# Nanobody interface chemistry on the LicT PRD domain

The target is a PRD domain of LicT, a transcription antiterminator from Bacillus subtilis. The site is a mostly helical surface with adjoining loops, where leucines and aromatic rings lie among polar side chains.

Target sequence: DIPIECMEVSEEIISYAKLQLGKKLNDSIYVSLTDHINFAIQRNQKGLDIKNALLWETKRLYKDEFAIGKEALVMVKNKTGVSLPEDEAGFIALHIVNAELNEEMP

Starting nanobody: EVKLVESGGGLVQPGGSLRLSCAASGFTSGIVLIGWYRQTPGKQRDLVADIFLRRVINYGDSVKGRFTISRDNTKNTVYLQMNSLKPEDTAVYYCAARTLRDINELYWGQGTQVTVSS

Every structure here is computed, and each effect on binding is a prediction drawn from how a structure model scores the interface, with nothing measured. Numbering runs sequentially along each chain, without an antibody scheme. Residues belong to the nanobody unless marked as the target's, and each mutant is built on and compared with the best design so far, called the parent sequence.

## The CDR2 and CDR3 contact patches

The first mutant is Arg54→Trp + Leu100→Thr + Ile103→His. In CDR2, Arg54 lies against LicT's Leu101 and Met105 and hydrogen-bonds to its Asn102 and Leu101 backbone. In CDR3, Leu100 covers target Leu94, His95 and Asn98, while Ile103 meets target Leu54, Phe91 and Leu94. The result is far inferior by the score, with no reliable placement. Making two hydrophobic contacts polar is a plausible cause.

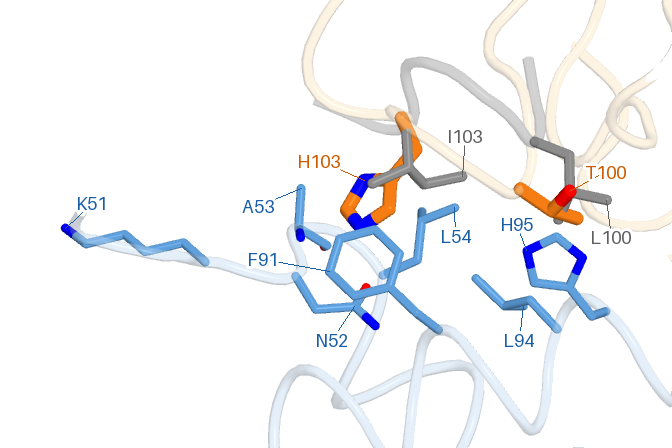
Ile103→His and Leu100→Thr, with old side chains gray, new ones orange, and target residues including Leu54, Phe91 and Leu94 blue. The close-ups each come from a single predicted structure, whose polar contacts are dashed; the text goes by what most predictions agree on, which may be fewer bonds.

Arg54→His + Ile103→Pro + Asn104→Gln revisits two of those positions and replaces an asparagine bonded to the backbone of target Lys51 and Ala53. It is superior by the score and becomes the parent sequence. His54 still rests on target Leu101 and Met105, Pro103 on target Phe91, and Gln104 reaches target Ile50. Hydrogen bonds and Arg55's salt bridge to target Glu104 disappear, so compact fit may matter more here.

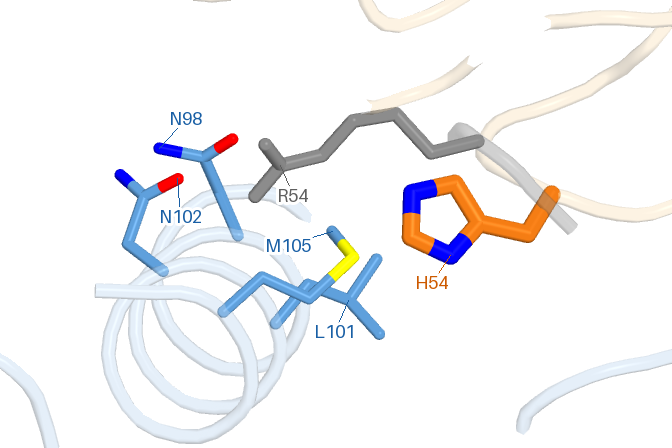
Arg54→His beside target Leu101, Asn102 and Met105.

## CDR1 and the neighboring loops

In Ser29→His + Gly30→Leu + Leu33→Ala, the old serine grazes target Asn98, the glycine has no stable partner, and the leucine touches target Leu54. By the score this is far inferior. The model cannot settle on a complex, leaving the cause unclear.

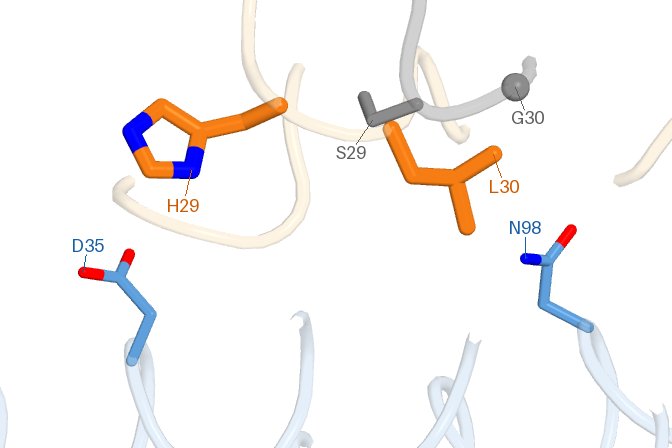
Gly30→Leu and Ser29→His near target Asp35 and Asn98.

His54→Gly + Pro103→Phe + Leu106→Gln alters the contacts with target Leu101, Met105 and Phe91, plus a noncontacting leucine. It is probably inferior by the score. Phe103 spreads over target Ala53, Leu54 and Phe91, but Gly54 only skims the surface, so losses in CDR2 may outweigh that gain.

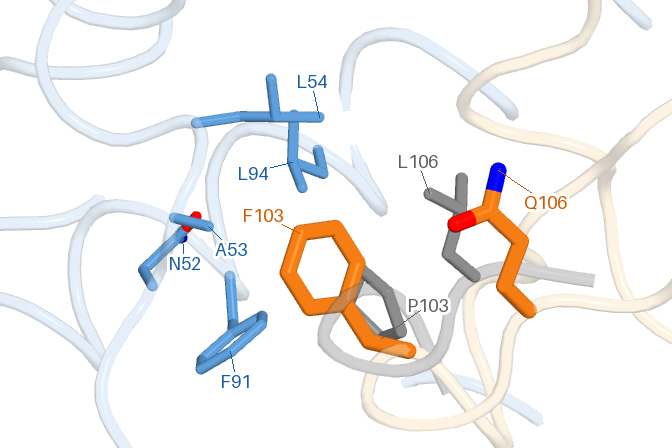
Pro103→Phe and Leu106→Gln with target Ala53, Leu54 and Phe91.

Arg55→Val + Leu100→Tyr + Gln104→Trp replaces residues resting on LicT's Leu61, Leu94 patch and Ile50, respectively. The mutant is far inferior by the score and has no dependable docking geometry. The two large rings may not fit.

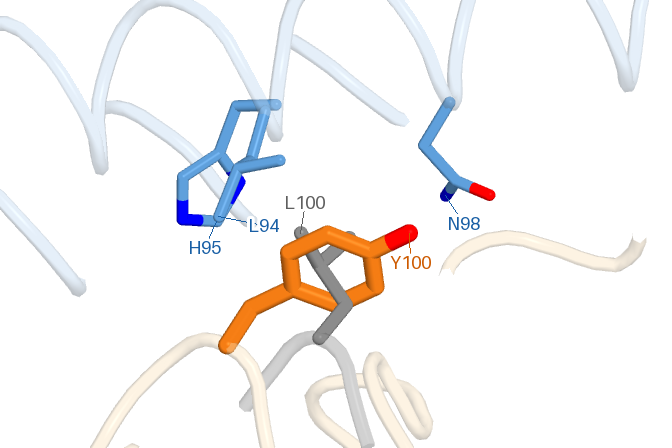
Leu100→Tyr against target Leu94, His95 and Asn98.

## Around target Tyr62 and Leu94

Phe52→Leu + His54→Arg + Pro103→Ile restores two starting residues and removes a ring touching target Leu54, Glu57, Thr58, Leu61, Tyr62 and Leu94. It is about level by the score, so the parent sequence stays. Leu52 covers less surface but makes a backbone hydrogen bond with target Tyr62. Arg54 pairs with target Glu100 while approaching target Lys23, so attraction and repulsion may cancel.

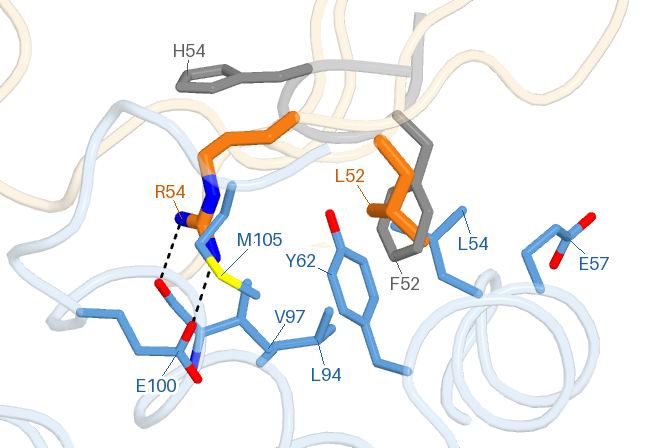
Phe52→Leu and His54→Arg with target Glu57, Tyr62 and Glu100.

His54→Trp + Ile57→Tyr + Leu100→Gln changes side chains lying on target Leu101, Glu57 and Leu94, respectively. It comes out far inferior by the score, without a credible bound arrangement. Added bulk in CDR2 or polarity in CDR3 could be responsible.

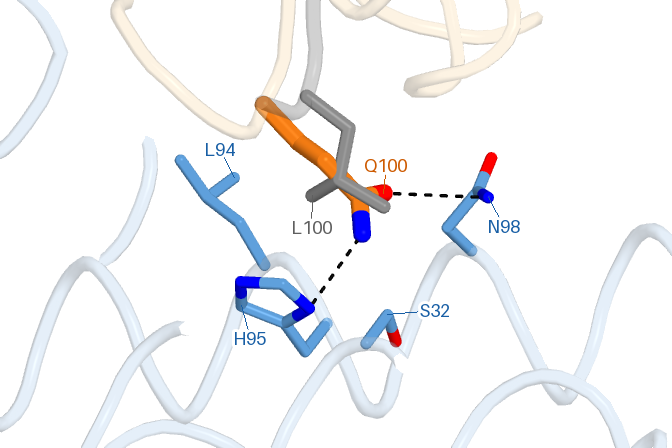
Leu100→Gln near target Leu94, His95 and Asn98.

With Arg55→Leu + Leu100→Asn + Pro103→Trp, the affected contacts are LicT's Leu61, Leu94 patch and Phe91. This too is far inferior by the score, and its placement is uncertain. Asparagine is near leucine in size, but its amide is costly to bury, which may contribute.

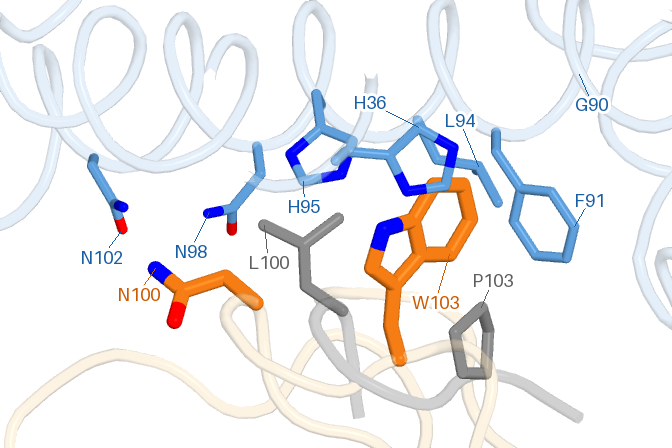
Pro103→Trp and Leu100→Asn near target Phe91, Leu94 and His95.

Thr28→Ile + Gly30→Leu + Phe52→Leu changes two noncontacting CDR1 residues and the broad ring against target Tyr62. Superior by the score, it becomes the parent sequence. Leu52 touches target Leu54 and Tyr62, while Ile28 and Leu30 find no lasting partners. Val32 gains target Leu94 and Leu53 gains target Asn98, suggesting an indirect benefit as the loops resettle.

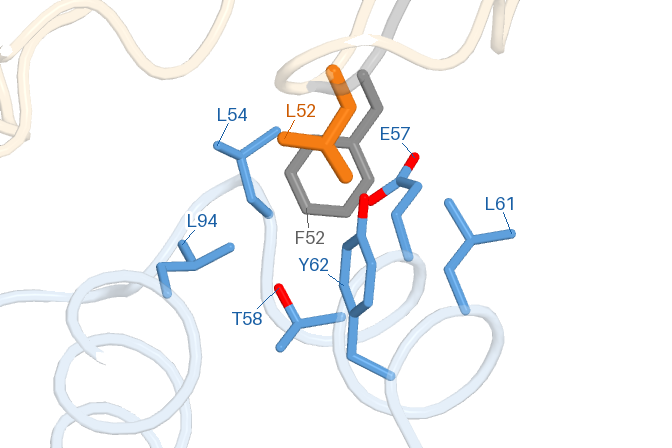
Phe52→Leu among target Leu54, Leu61, Tyr62 and Leu94.

## Along the target helix from Leu94 to Asn102

Ser29→His + Val32→Ile + Val56→Ile involves a serine whose backbone bonds to target Asn98, a valine on target Leu54 and Leu94, and a valine with no regular partner. The mutant is inferior by the score. His29 keeps the bond, but Ile32 only brushes the two leucines, so CDR1 may sit less snugly.

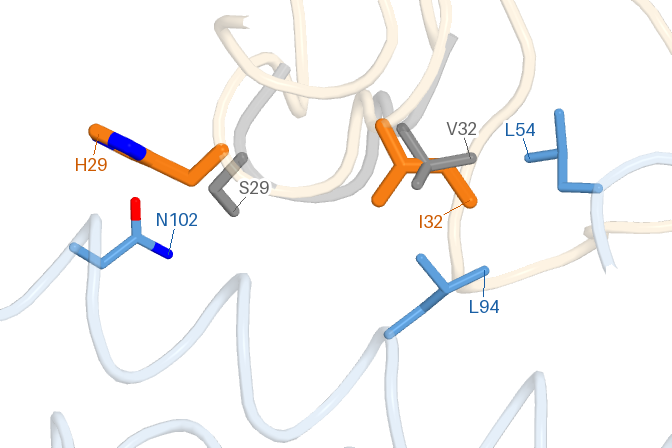
Ser29→His and Val32→Ile with target Leu54, Leu94 and Asn102.

His54→Asn + Leu100→Ile + Gln104→Ser edits the residues on LicT's Leu101 and Met105, its Leu94 patch and its Ile50. By the score it is far inferior. Asn54 bonds to target Tyr62 but loses target Met105, Ile100 loses target Asn98, and Ser104 hardly reaches the surface. Shorter or differently branched side chains seem to cover the site poorly.

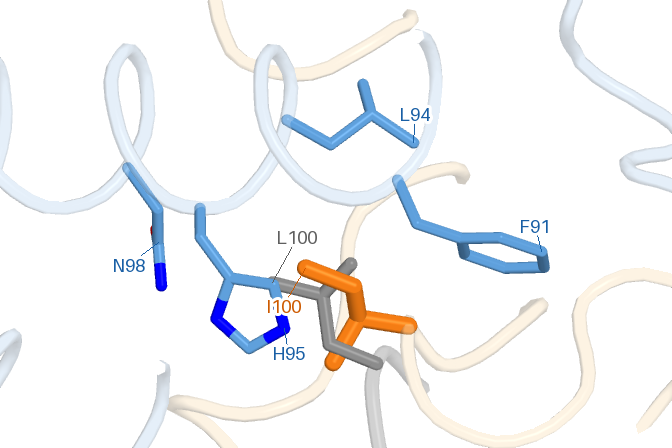
Leu100→Ile beside target Leu94, His95 and Asn98.

Leu52→Phe + His54→Arg + Pro103→Ile puts starting residues back at positions touching target Tyr62, Leu101 and Phe91. The outcome is far inferior by the score. Phe52's broad packing, Arg54's hydrogen bonds and Arg55's salt bridge all return, but Val32 leaves target Leu54 and Leu94. That hydrophobic contact may be worth more.

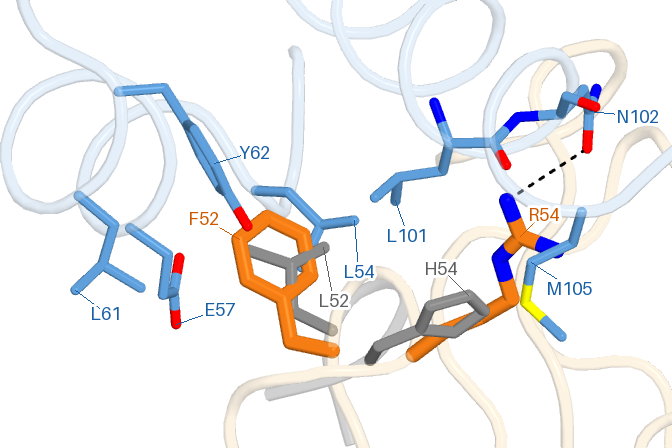
Leu52→Phe and His54→Arg with target Tyr62, Leu101 and Asn102.

In Leu53→Phe + His54→Arg + Gln104→Asn, the old leucine contacts target Tyr62, Val97, Asn98 and Leu101, the histidine target Leu101 and Met105, and the glutamine target Ile50. It is inferior by the score. Phe53 adds target Leu94, and Arg54 and Asn104 bond to target backbone. However, Val32 and Leu33 both lose target Leu54, a possible reason.

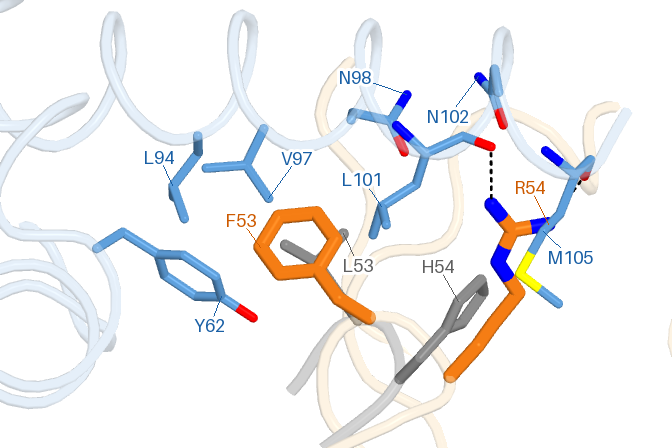
Leu53→Phe and His54→Arg near target Tyr62, Val97 and Leu101.

Leu52→Lys + Leu53→Val + Leu100→Asn exchanges three leucines that together cover target Leu54, Tyr62 and the helix face from Leu94 to Leu101. The mutant is far inferior by the score, and no trustworthy complex emerges. A charge, a shorter side chain and an amide are probably a poor match for this largely nonpolar surface.

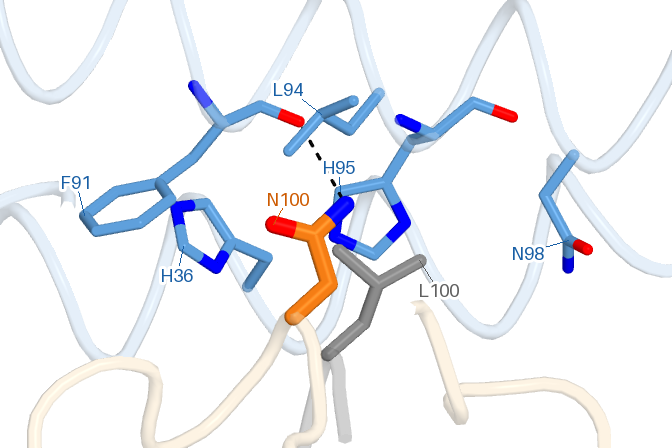
Leu100→Asn near target Phe91, Leu94, His95 and Asn98.

Leu53→Phe + His54→Arg + Pro103→Ile changes the CDR2 pair on target Leu101 together with the proline on target Phe91. It is inferior by the score. Ile103 packs more widely, reaching target Asn52, Leu54 and Leu94. Yet Val32 and Leu33 lose the same contacts as in the other Phe53 and Arg54 mutant, which casts suspicion on the shared pair.

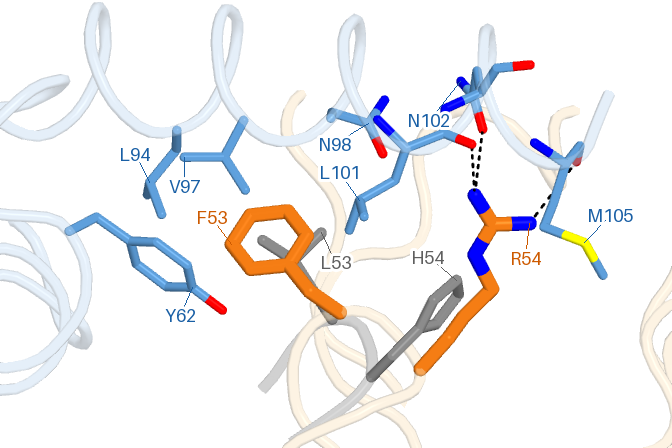
Leu53→Phe and His54→Arg with target Tyr62, Leu94, Leu101 and Asn102.

## Target Leu54 and the rim of the site

Val32→Leu + Leu33→Tyr + His54→Arg edits both CDR1 residues on target Leu54, the valine also touching target Leu94, and the histidine on target Leu101 and Met105. By the score it is far inferior. Leu32 and Tyr33 keep the old partners, and Arg54 forms a salt bridge with target Glu104. Ser29, Leu53 and Leu100 all lose target Asn98, however, so the larger side chains may nudge the nanobody away from that helix.

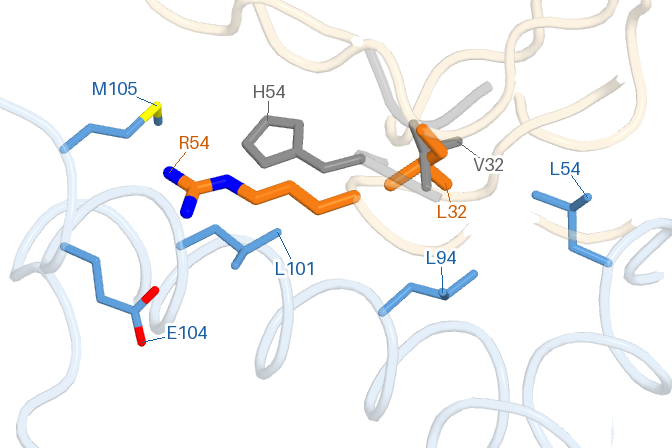
His54→Arg and Val32→Leu with target Leu54, Leu94, Leu101 and Glu104.

In Val32→Ile + Leu33→Ala + Val56→Ile, the same two CDR1 contacts change along with a CDR2 valine that has no steady partner. The mutant is superior by the score and becomes the parent sequence. Ala33 gives up its contact, but Ile32 holds target Leu54 and Leu94, and Ile56 reaches target Glu57 and Leu61. Ile31's backbone bonds to target Asn98, while Leu53 takes over target Leu54 from Leu52. Both isoleucine edits also appeared in an inferior mutant carrying His29 and Leu33, so they may need the room alanine leaves, the retained Ser29, or both.

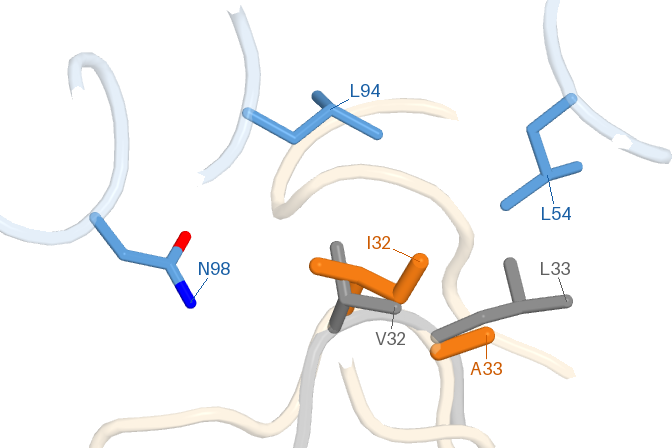
Val32→Ile and Leu33→Ala near target Leu54, Leu94 and Asn98.

Ser29→Lys + Leu30→Ser + Arg55→Tyr replaces a serine whose backbone bonds to target Asn98 and Asn102, a leucine grazing target Ser32, His95 and Asn98, and an arginine now on target Tyr62. It proves far inferior by the score. Lys29 keeps the bond to target Asn98 and adds one to the backbone of target Pro106, but Ser30 and Tyr55 make only glancing contact. Ile31 loses its hydrogen bond and Ile32 leaves target Leu94, suggesting a less well seated CDR1.

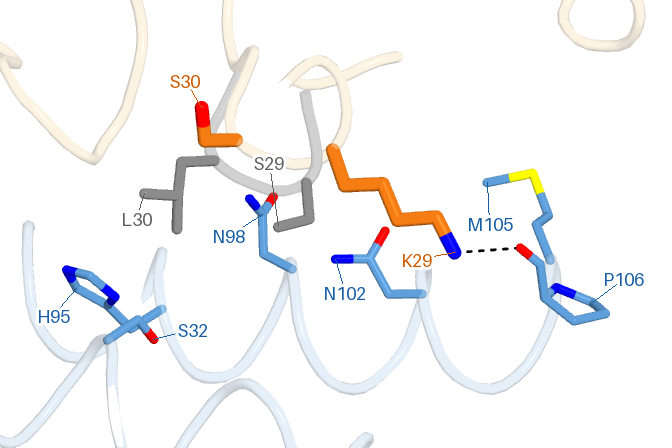
Ser29→Lys and Leu30→Ser near target Asn98, Asn102 and Pro106.

His54→Gly + Pro103→Tyr + Gln104→Asp involves a histidine that now bonds to target Asn98 and rests on target Leu101, a proline on target Ile50 and Phe91, and a glutamine on target Ile50. The result is far inferior by the score. Tyr103 packs and hydrogen-bonds extensively along the target loop from Asn52 to Leu54, but Gly54 scarcely meets target Leu101 and Asp104 has no lasting partner. The nanobody shifts and Ile32 again loses target Leu94, so the local gain seems to come at the expense of overall fit.

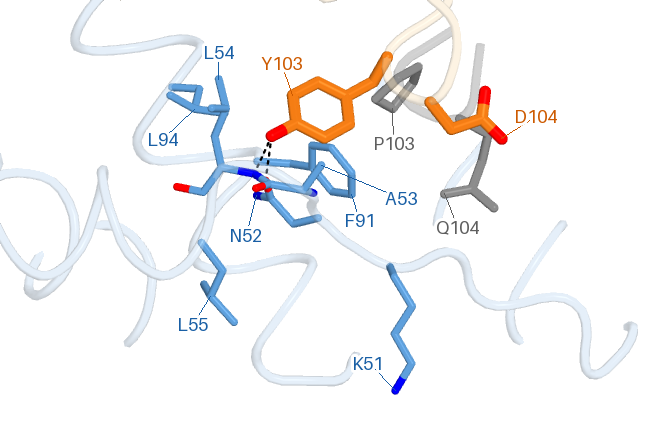
Pro103→Tyr and Gln104→Asp with target Asn52, Ala53, Leu54 and Phe91.

## What LicT wants from a binder

The best design overall is the parent sequence produced by Val32→Ile + Leu33→Ala + Val56→Ile. It also carries Arg54→His + Ile103→Pro + Asn104→Gln and Thr28→Ile + Gly30→Leu + Phe52→Leu. It is far superior to the start by the score, and its interface is predicted with confidence.

Final nanobody: EVKLVESGGGLVQPGGSLRLSCAASGFISLIIAIGWYRQTPGKQRDLVADILLHRIINYGDSVKGRFTISRDNTKNTVYLQMNSLKPEDTAVYYCAARTLRDPQELYWGQGTQVTVSS

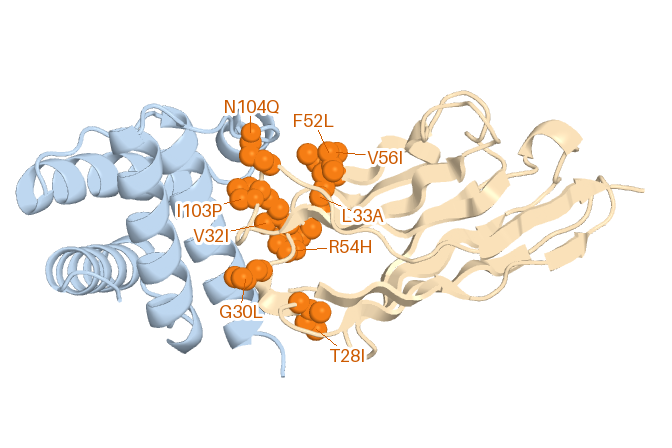
The whole final complex, with the target pale blue, the nanobody pale orange, and side chains that differ from the start as orange spheres.

The predictions favor medium-sized aliphatic side chains from all three loops converging on target Leu94. Ile32 and Leu53 also cover target Leu54, Leu100 lies on target Phe91 and His95, and Ile56 extends the patch to target Glu57 and Leu61. Around this core, they favor backbone hydrogen bonds from Ser29 and Ile31 to target Asn98, and a histidine at 54 that both bonds to that asparagine and rests on target Leu101. In CDR3, compact Pro103 and the longer Gln104 meet target Ile50.

The clearest thing to avoid is replacing Leu100, since every mutant that does so is far inferior by the score, even with isoleucine. The predictions also lean against glycine, tryptophan or arginine at 54, aromatic rings at 103, and salt bridges gained at the cost of CDR1 contacts. Because the edits always come in groups, these preferences are inferences about combinations, and an edit can fare differently beside different neighbors.